Designing an antibody Fv against a Malassezia Roadblock/LAMTOR2 domain-containing protein

The surface that the binder covered on this Malassezia Roadblock/LAMTOR2 domain-containing protein was made of a helical stretch, the acidic loop following it, and a neighbouring patch of strands and short loops. The binder was an antibody Fv, with a heavy (VH) and a light (VL) variable domain. Every structure and outcome described here came from calculation, not experiment.

Target sequence: MASAVPRPGEAPDEAVQILAHLTQHRQVRGCVTLTTDGRVLWSGGAAFVAGEGEATDALERVVQFVRDMLDVVTRHVDEVEADDELSLLRVRTKKYELLVTPSQKYVLVVMQEPGSG

Starting design: VH: EVQLQESGPSLVKPSQTLSLTCSVTGDSVTMGTWSWIRKFPGNKLEYMGYIGLLAKTKYHPSLKSRISITRDTSKNQYYLQLNSVTTEDTATYYCARGRTGYWGQGTSVTVSS VL: DIVLTQSPATLSVTPGDSVSLSCRASQSIISALHWYQQKSHESPRLLIKYAKKLQSGIPSRFSGSGSGTDFTLSINSVETEDFGMYFCQQSYEVIVTFGGGTKLEIK

Backbone model:
């Protein structure tokens, strides 16, 4: 599994520490942290980072998928219950599982083996 | 409790840009969907658009060439900018949390020479 | 665009009357229809979500019904504070639309 590589100009913070910890799980294929504007702040793991530190093709596709899912889901969450907000979005397919956790500072995305927990 | 307060000019000249601010307390502008709606004279309501997670925006098709919704996360504010206004843009402007739900008190804007 | 047609445009009643306000959608919106009250010089206040779900703090004399294209807001025994404008809104599409409103006024 490829290790996380910091991007030039990025400062270490809470998101980086969470990402580094999560990529050490053998069921985790990759992690990415997005700023609240949707830019990639940090990425790691073989699914998202190649051996030379370059972003994989899958990173862009997963980030776009997450942007579209969050748009749809958050438009409707507070329509079901007043004053609600999304805390976790989990998508399980035959081949992978995504865990998406938005917060006030960032959005964390974990790509893992299906059924890992 | 979420509170929304609109602010900005009450009078704008034709061809100018209308700029409004929504100040949000009790919730973070980075979470959820944050809307602008306007009410024309004669009680017609128009949903103008929203800004949501990851700064994703969606706009009413008739306004798409003239509208911009942005935010400042450090101030917990979001903004409406409407370019090239005409007298037909005279309305009360509301900010709101979500596409359905809680609205601010509204701010009256007149477009007049 | 989904067009919402509200009727009647004006409804004149005496306090104590029971009334029904109609909202018709130009296509099925399943149950994605919401009702607002707006009194003079106030912002709109959400009454009902998803056709039938009464919102917290709204008196139980308000109720909603319907699905598909035909929706009704009912007020059982109108009180003086109920007079004002009522709007329906759909959220079936990304860009929501509103009905033209029904004015509930004292006879």
């Amino acid at each position: 599994m490829a290790s996380a590589v910091p991007r030039p100009g990025e400062a270490p913070d809470e998101a980086v520490q969470i990402l580094a910890h999560l990529t050490q799980h053998r069921q985790v294929r990759g992690c990415v942290t997005l700023t609240t504007d949707g830019r990639v702040l940090w990425s790691g793991g073989a699914a998202f980072v190649a051996g030379e530190g370059e972003a994989t093709d899958a990173l862009e596709r997963v980030v776009q998928f997450v942007r579209d899912m969050l748009d749809v889901v958050t438009r409707h969450v507070d329509e079901v219950e007043a004053d609600d907000e999304l805390s976790l979005l989990r998508v399980r397919t035959k081949k992978y599982e995504l865990l998406v956790t938005p917060s006030q500072k960032y959005v964390l995305v974990v790509m893992q083996e299906p059924g890992s927990g | 409790e979420v509170q929304l307060q609109e602010s900005g000019p009450s009078l704008v000249k034709p061809s100018q840009t209308l700029s409004l601010t929504c100040s949000v307390t009790g919730d973070s502008v980075t979470m959820g969907t944050w809307s602008w709606i306007r009410k024309f004279p004669g009680n017609k309501l128009e949903y103008m658009g929203y800004i949501g997670l990851l700064a994703k925006t969606k706009y009413h098709p008739s306004l798409k060439s003239r509208i911009s919704i942005t935010r400042d996360t450090s101030k917990n504010q979001y903004y409406l900018q409407l370019n090239s206004v005409t007298t037909e843009d005279t309305a009360t402007y509301y900010c709101a949390r979500g596409r359905t739900g809680y609205w601010g008190q509204g701010t009256s804007v007149t477009v007049s020479s | 665009d989904i067009v919402l047609t509200q009727s009647p445009a004006t409804l004149s009643v005496t306090p104590g009357d029971s009334v029904s306000l109609s909202c018709r959608a130009s296509q099925s919106i399943i149950s994605a229809l919401h009702w607002y009250q707006q009194k003079s010089h106030e912002s709109p206040r959400l009454l009902i979500k998803y056709a039938k779900k009464l919102q917290s703090g709204i008196p139980s004399r308000f109720s909603g019904s319907g699905s598909g294209t035909d929706f009704t807001l009912s007020i059982n025994s109108v009180e003086t504070e109920d007079f004002g404008m009522y709007f329906c809104q759909q959220s079936y599409e990304v860009i929501v639309t509103f009905g033209g409103g029904t004015k509930l006024e004292i006879k």

The helical stretch ran from Arg67 to Val80, the acidic loop from Glu81 to Leu86, and the neighbouring patch included Leu34 to Gly38, Pro102 to Gln104, and Val107. Binder residues carry a VH or VL label and are numbered sequentially along each chain, not by an antibody scheme; unlabelled residues belong to the target. Each trial made one mutation in the working design, meaning the best design up to that point, and was judged against it.

1. VL K49R was predicted to be advantageous. The lysine at this framework position had hydrogen-bonded to the backbone of Asp78 and rested against Glu79. Arginine did the same and also reached Ala82, while VH Arg97 gained a hydrogen bond to the Asp84 backbone. Its broader, still positive tip may have fitted the acidic end of the helix better. The mutation entered the working design.

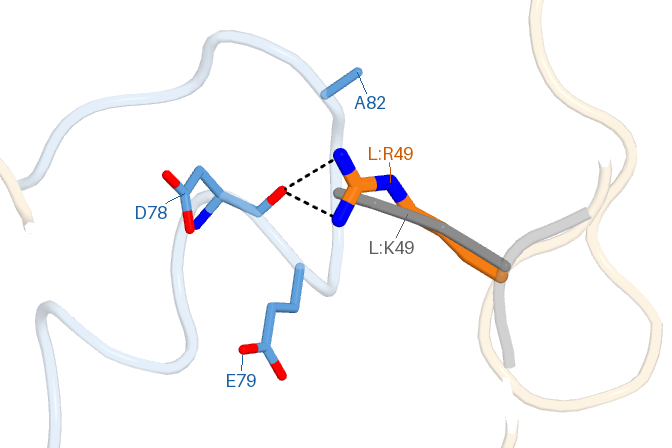
VL K49R beside the target's Asp78, Glu79 and Ala82, with the old side chain in gray, the new one in orange and target residues in blue. These views use one predicted model apiece and draw its polar contacts as dashes; the text counts only contacts that most of the models share.

2. VL S91D, in CDR-L3, was predicted to be severely damaging. The serine had formed a hydrogen bond with Glu79, but with aspartate the complex could no longer be modelled reliably, so there were no new contacts to interpret. A likely cause was repulsion, since a hydrogen-bond donor facing a carboxylate had itself become a carboxylate. VL Ser91 stayed.

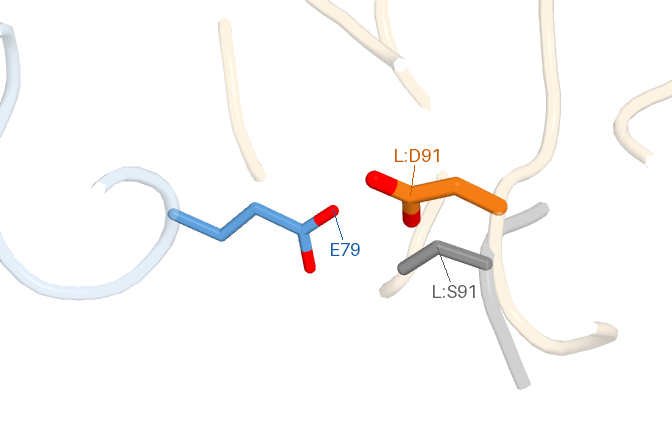
VL S91D with the target's Glu79.

3. With VH G98S, in CDR-H3, the modelled interaction got much weaker. The glycine had only grazed Asp78, and serine made no consistent target contact. Around it, VH Arg97 traded its bond to the Asp84 backbone for a salt bridge with Glu85, VH Arg99 bonded to the Arg75 backbone, and VL Arg49 paired with Asp78. Both VL Arg49 and VH Thr100 lost their packing on Glu79. This reshuffling suggested that the loop needed glycine's small size or backbone freedom, and the glycine was retained.

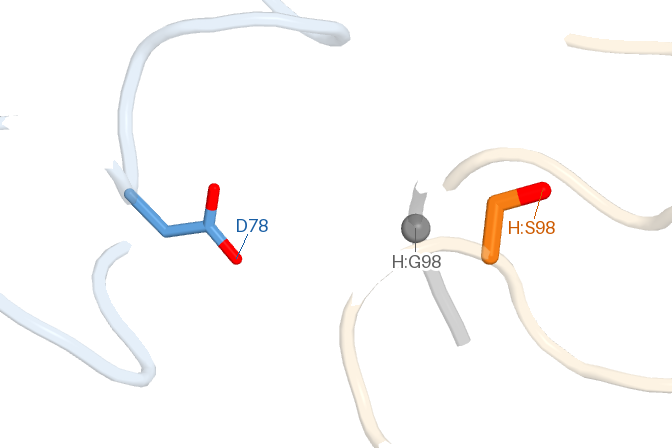
VH G98S with the target's Asp78.

4. VH K58H, in CDR-H2, was predicted to boost binding. Lysine had scarcely reached Asp71 on the helix, whereas histidine formed a hydrogen bond with it. That bond was the visible difference, although a more compact side chain might also simply have sat more comfortably here. VH His58 was carried forward.

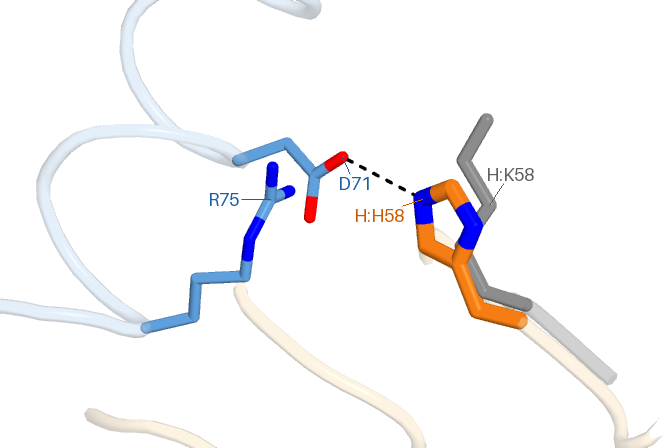
VH K58H near the target's Asp71 and Arg75.

5. VH D27E, in CDR-H1, was predicted to be tolerated, with essentially no change. Aspartate had lain near the similarly charged Glu85, and the longer glutamate lay near Asp83 instead. The mutation apparently just moved an unfavourable pairing along the acidic loop, and it was not adopted.

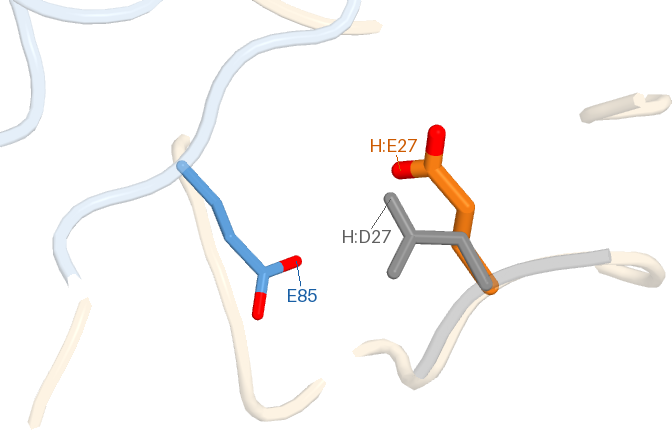
VH D27E with the target's Glu85.

6. VH T100I, in CDR-H3, gave a poorer predicted binder. Threonine had only brushed Glu79. Isoleucine packed against it, but VL Arg49 lost its own packing there. Putting a larger, nonpolar group beside a carboxylate, at the expense of a positive neighbour, was probably a bad exchange. The working design kept threonine.

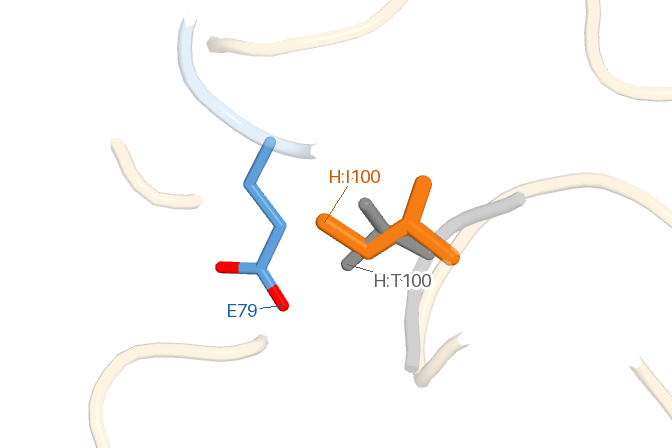
VH T100I with the target's Glu79.

7. VH R99Y, also in CDR-H3, was predicted to diminish binding sharply. The arginine had formed a salt bridge with Glu79 and packed against Arg75, despite their shared charge. Tyrosine hydrogen-bonded to Arg75 and packed on it and His76, but no longer engaged Glu79, and VL Val94 lost its contact with Arg75. Relieving the like-charge pairing seemed to count for much less than holding Glu79. The mutation was dropped.

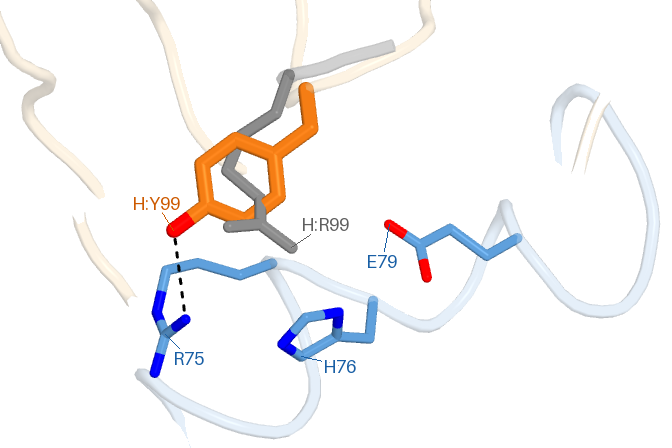
VH R99Y among the target's Arg75, His76 and Glu79.

8. VH Y50F, in CDR-H2, was predicted to be harmful. Tyrosine had hydrogen-bonded to Asp71 and Arg75 while packing on the latter; phenylalanine kept only a glancing contact with Arg75. The two residues differ by just a hydroxyl, so that group probably supplied the polar bonds and held the ring against the helix. VH Tyr50 remained.

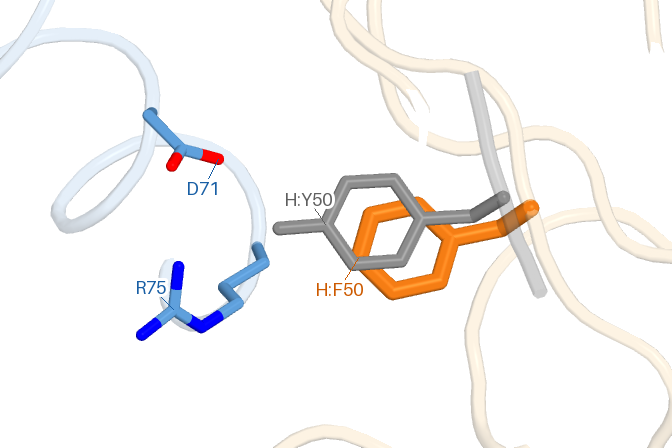
VH Y50F facing the target's Asp71 and Arg75.

9. The modelled interaction got weaker with VH R99S. Serine replaced the salt bridge to Glu79 with a hydrogen bond and gave up the packing on Arg75, while VL Lys53 bonded to the Val80 backbone. The loss was smaller than with tyrosine, consistent with a neutral bond to Glu79 partly standing in for the charged one. Arginine kept its place.

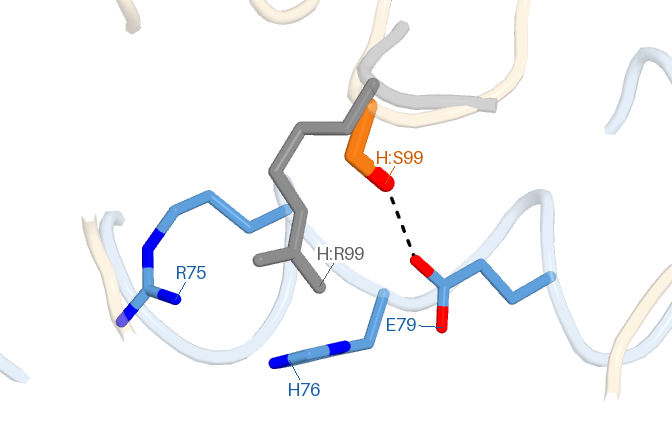
VH R99S with the target's Arg75, His76 and Glu79.

10. VL R49K, a return to the starting residue, was predicted to diminish binding. Lysine, like arginine, bonded to the Asp78 backbone and packed on Glu79, and VL Lys53 gained a bond to the Val80 backbone. These contacts did not explain the decline, but the outcome agreed with the first trial, and VL Arg49 was kept.

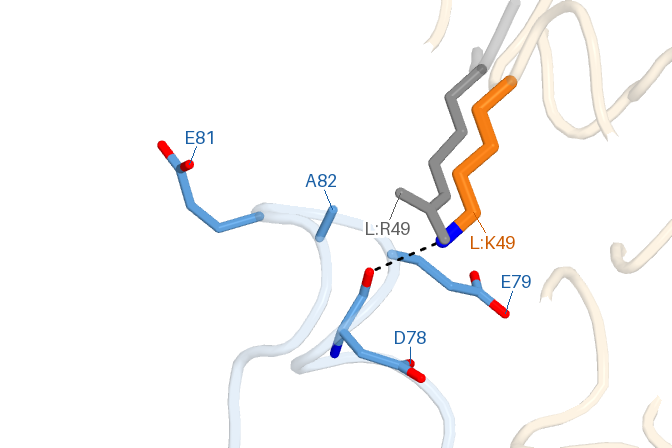
VL R49K near the target's Asp78, Glu79, Glu81 and Ala82.

11. VH R99G was predicted to be very harmful. Glycine removed the side chain that had paired with Glu79 and lain against Arg75, and no trustworthy arrangement of the complex emerged. With nothing left to offer Glu79, and perhaps a floppier CDR-H3, the loop may have lost its anchor. The working design was unchanged.

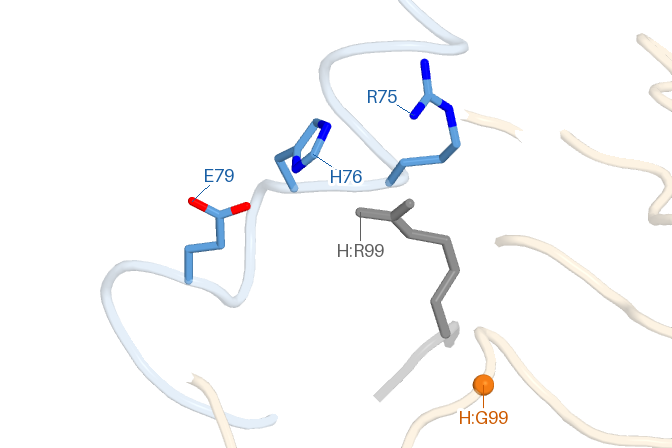
VH R99G with the target's Arg75, His76 and Glu79.

12. VH H58N was predicted to be harmless, performing about as well as histidine. Asparagine made only marginal contact with Asp71, so the histidine's hydrogen bond appeared dispensable. What the two shared, and lysine lacked, was a compact, largely uncharged polar side chain, which may have been the real preference here. With nothing gained, histidine stayed.

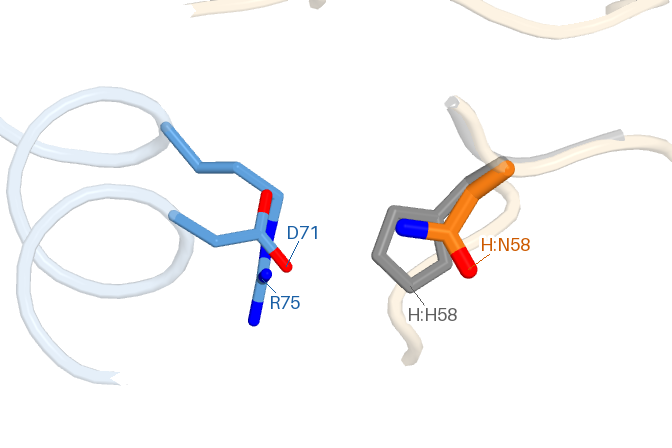
VH H58N near the target's Asp71 and Arg75.

13. VL R49Y made a poorer predicted binder. Tyrosine packed on Glu79, Glu81 and Ala82 and bonded to the backbone of Ala82 instead of Asp78, while VL Lys53 bonded to the Val80 backbone. However, VL Tyr50 lost its hydrogen bond and packing with Glu79, and VH Arg71 lost a salt bridge with Asp37. The neutral ring may have unsettled its neighbours; since lysine also fell short, arginine's shape seemed to matter along with its charge. Tyrosine was not taken up.

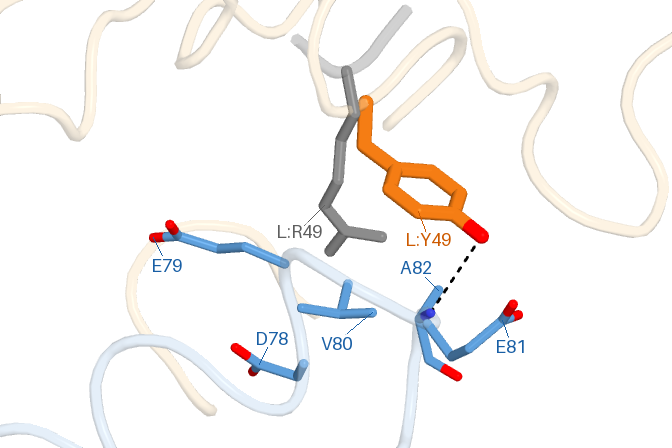
VL R49Y along the target's Asp78, Glu79, Val80, Glu81 and Ala82.

14. VH T33S, in CDR-H1, was predicted to be damaging. Threonine and serine both made only faint contact with Thr74 and Arg75, so the contacts offered no explanation. Threonine's extra methyl group may have filled space or steadied the loop, and the working design retained it.

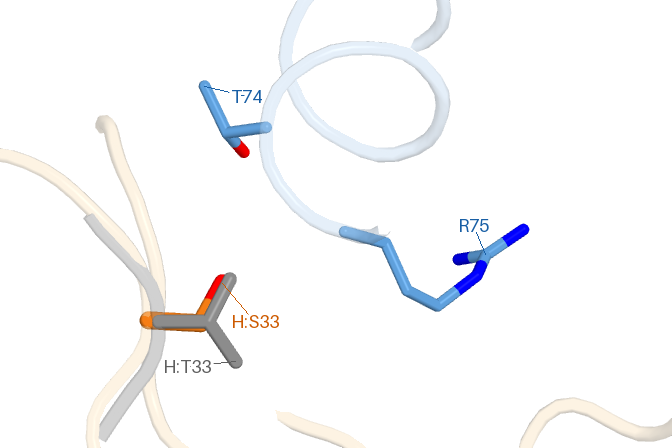
VH T33S with the target's Thr74 and Arg75.

15. VH G101A, in CDR-H3, was predicted to be helpful. Neither glycine nor alanine had any persistent contact with the target, so the benefit was presumably indirect. Alanine restricts the backbone more than glycine does and might have steadied the loop in a useful shape. VH Ala101 joined the working design.

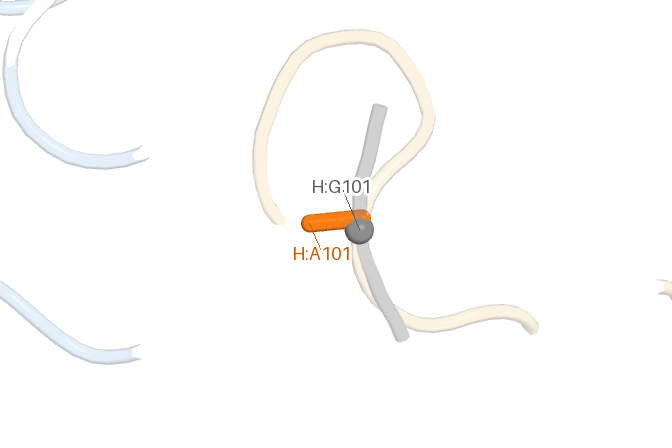
VH G101A, with no target residue close enough to be drawn.

16. VH Y102N, the next position in CDR-H3, was predicted to be tolerated, leaving the design about level. Tyrosine had hydrogen-bonded to Asp83 and packed against it, whereas asparagine hardly reached it. That contact apparently contributed little, a reminder that a bond in a model need not be an important one. Tyrosine was left in place.

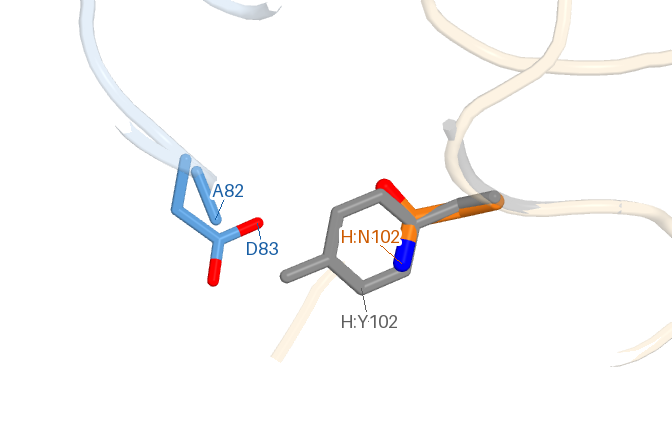
VH Y102N near the target's Ala82 and Asp83.

17. With VH G32R, in CDR-H1, the modelled interaction got stronger. Glycine had made no lasting target contact. Arginine reached the acidic loop, hydrogen-bonding to the backbones of Asp83 and Asp84, packing on Glu85 and forming a salt bridge with it. A long, positive side chain rich in hydrogen-bond donors plausibly suited both the loop's carbonyls and its charge. The mutation was kept.

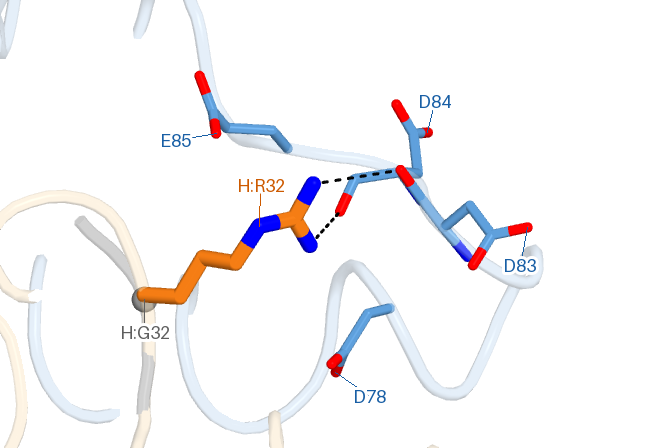
VH G32R with the target's Asp78, Asp83, Asp84 and Glu85.

The best design overall carried VH G32R+K58H+G101A and VL K49R. It was a far better predicted binder than the starting design, and its interface was modelled with confidence.

Final design: VH: EVQLQESGPSLVKPSQTLSLTCSVTGDSVTMRTWSWIRKFPGNKLEYMGYIGLLAKTHYHPSLKSRISITRDTSKNQYYLQLNSVTTEDTATYYCARGRTAYWGQGTSVTVSS VL: DIVLTQSPATLSVTPGDSVSLSCRASQSIISALHWYQQKSHESPRLLIRYAKKLQSGIPSRFSGSGSGTDFTLSINSVETEDFGMYFCQQSYEVIVTFGGGTKLEIK

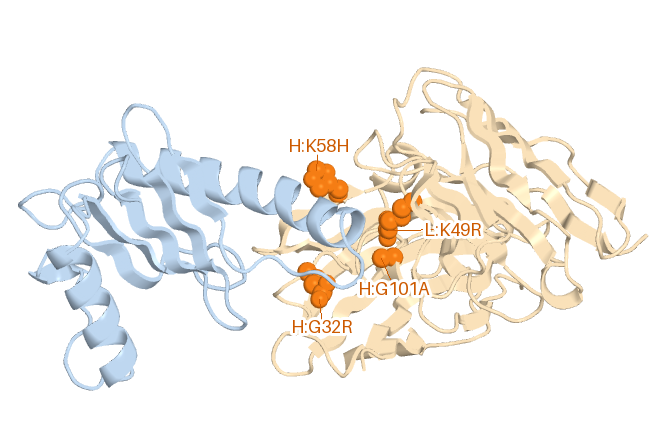
The whole final complex, with the target in pale blue, the binder in pale orange and the side chains that differ from the start as orange spheres.

The predictions favoured, above all, positive or hydrogen-bonding side chains around Glu79 and the acidic loop. Arginine was the best residue tried at VH 99, which paired with Glu79, at VL 49, which packed against it, and at VH 32, which engaged Asp83 to Glu85. In the final model, VH Arg97 and VL Lys53 added salt bridges to Asp83 and Glu81. Further back along the helix, Asp71 and Arg75 were best served by the hydroxyl-bearing ring of VH Tyr50, with a compact polar residue, histidine or asparagine, at VH 58.

On the neighbouring patch, VH Leu53 and VH Leu54 covered nonpolar residues including Leu34, Leu70, Pro102 and Val107, and VH Met31 lay along Pro102 to Gln104. These contacts persisted from start to finish and suggested a need for hydrophobic side chains, although no trial tested them.

The predictions also favoured glycine at VH 98, alanine at VH 101 and threonine at VH 33, none of which had much direct contact. They argued against an acid at VL 91 facing Glu79, a bulkier nonpolar residue at VH 100, and giving up the salt bridge from VH 99. New contacts tended to disappoint when they cost the binder its existing hold on Glu79.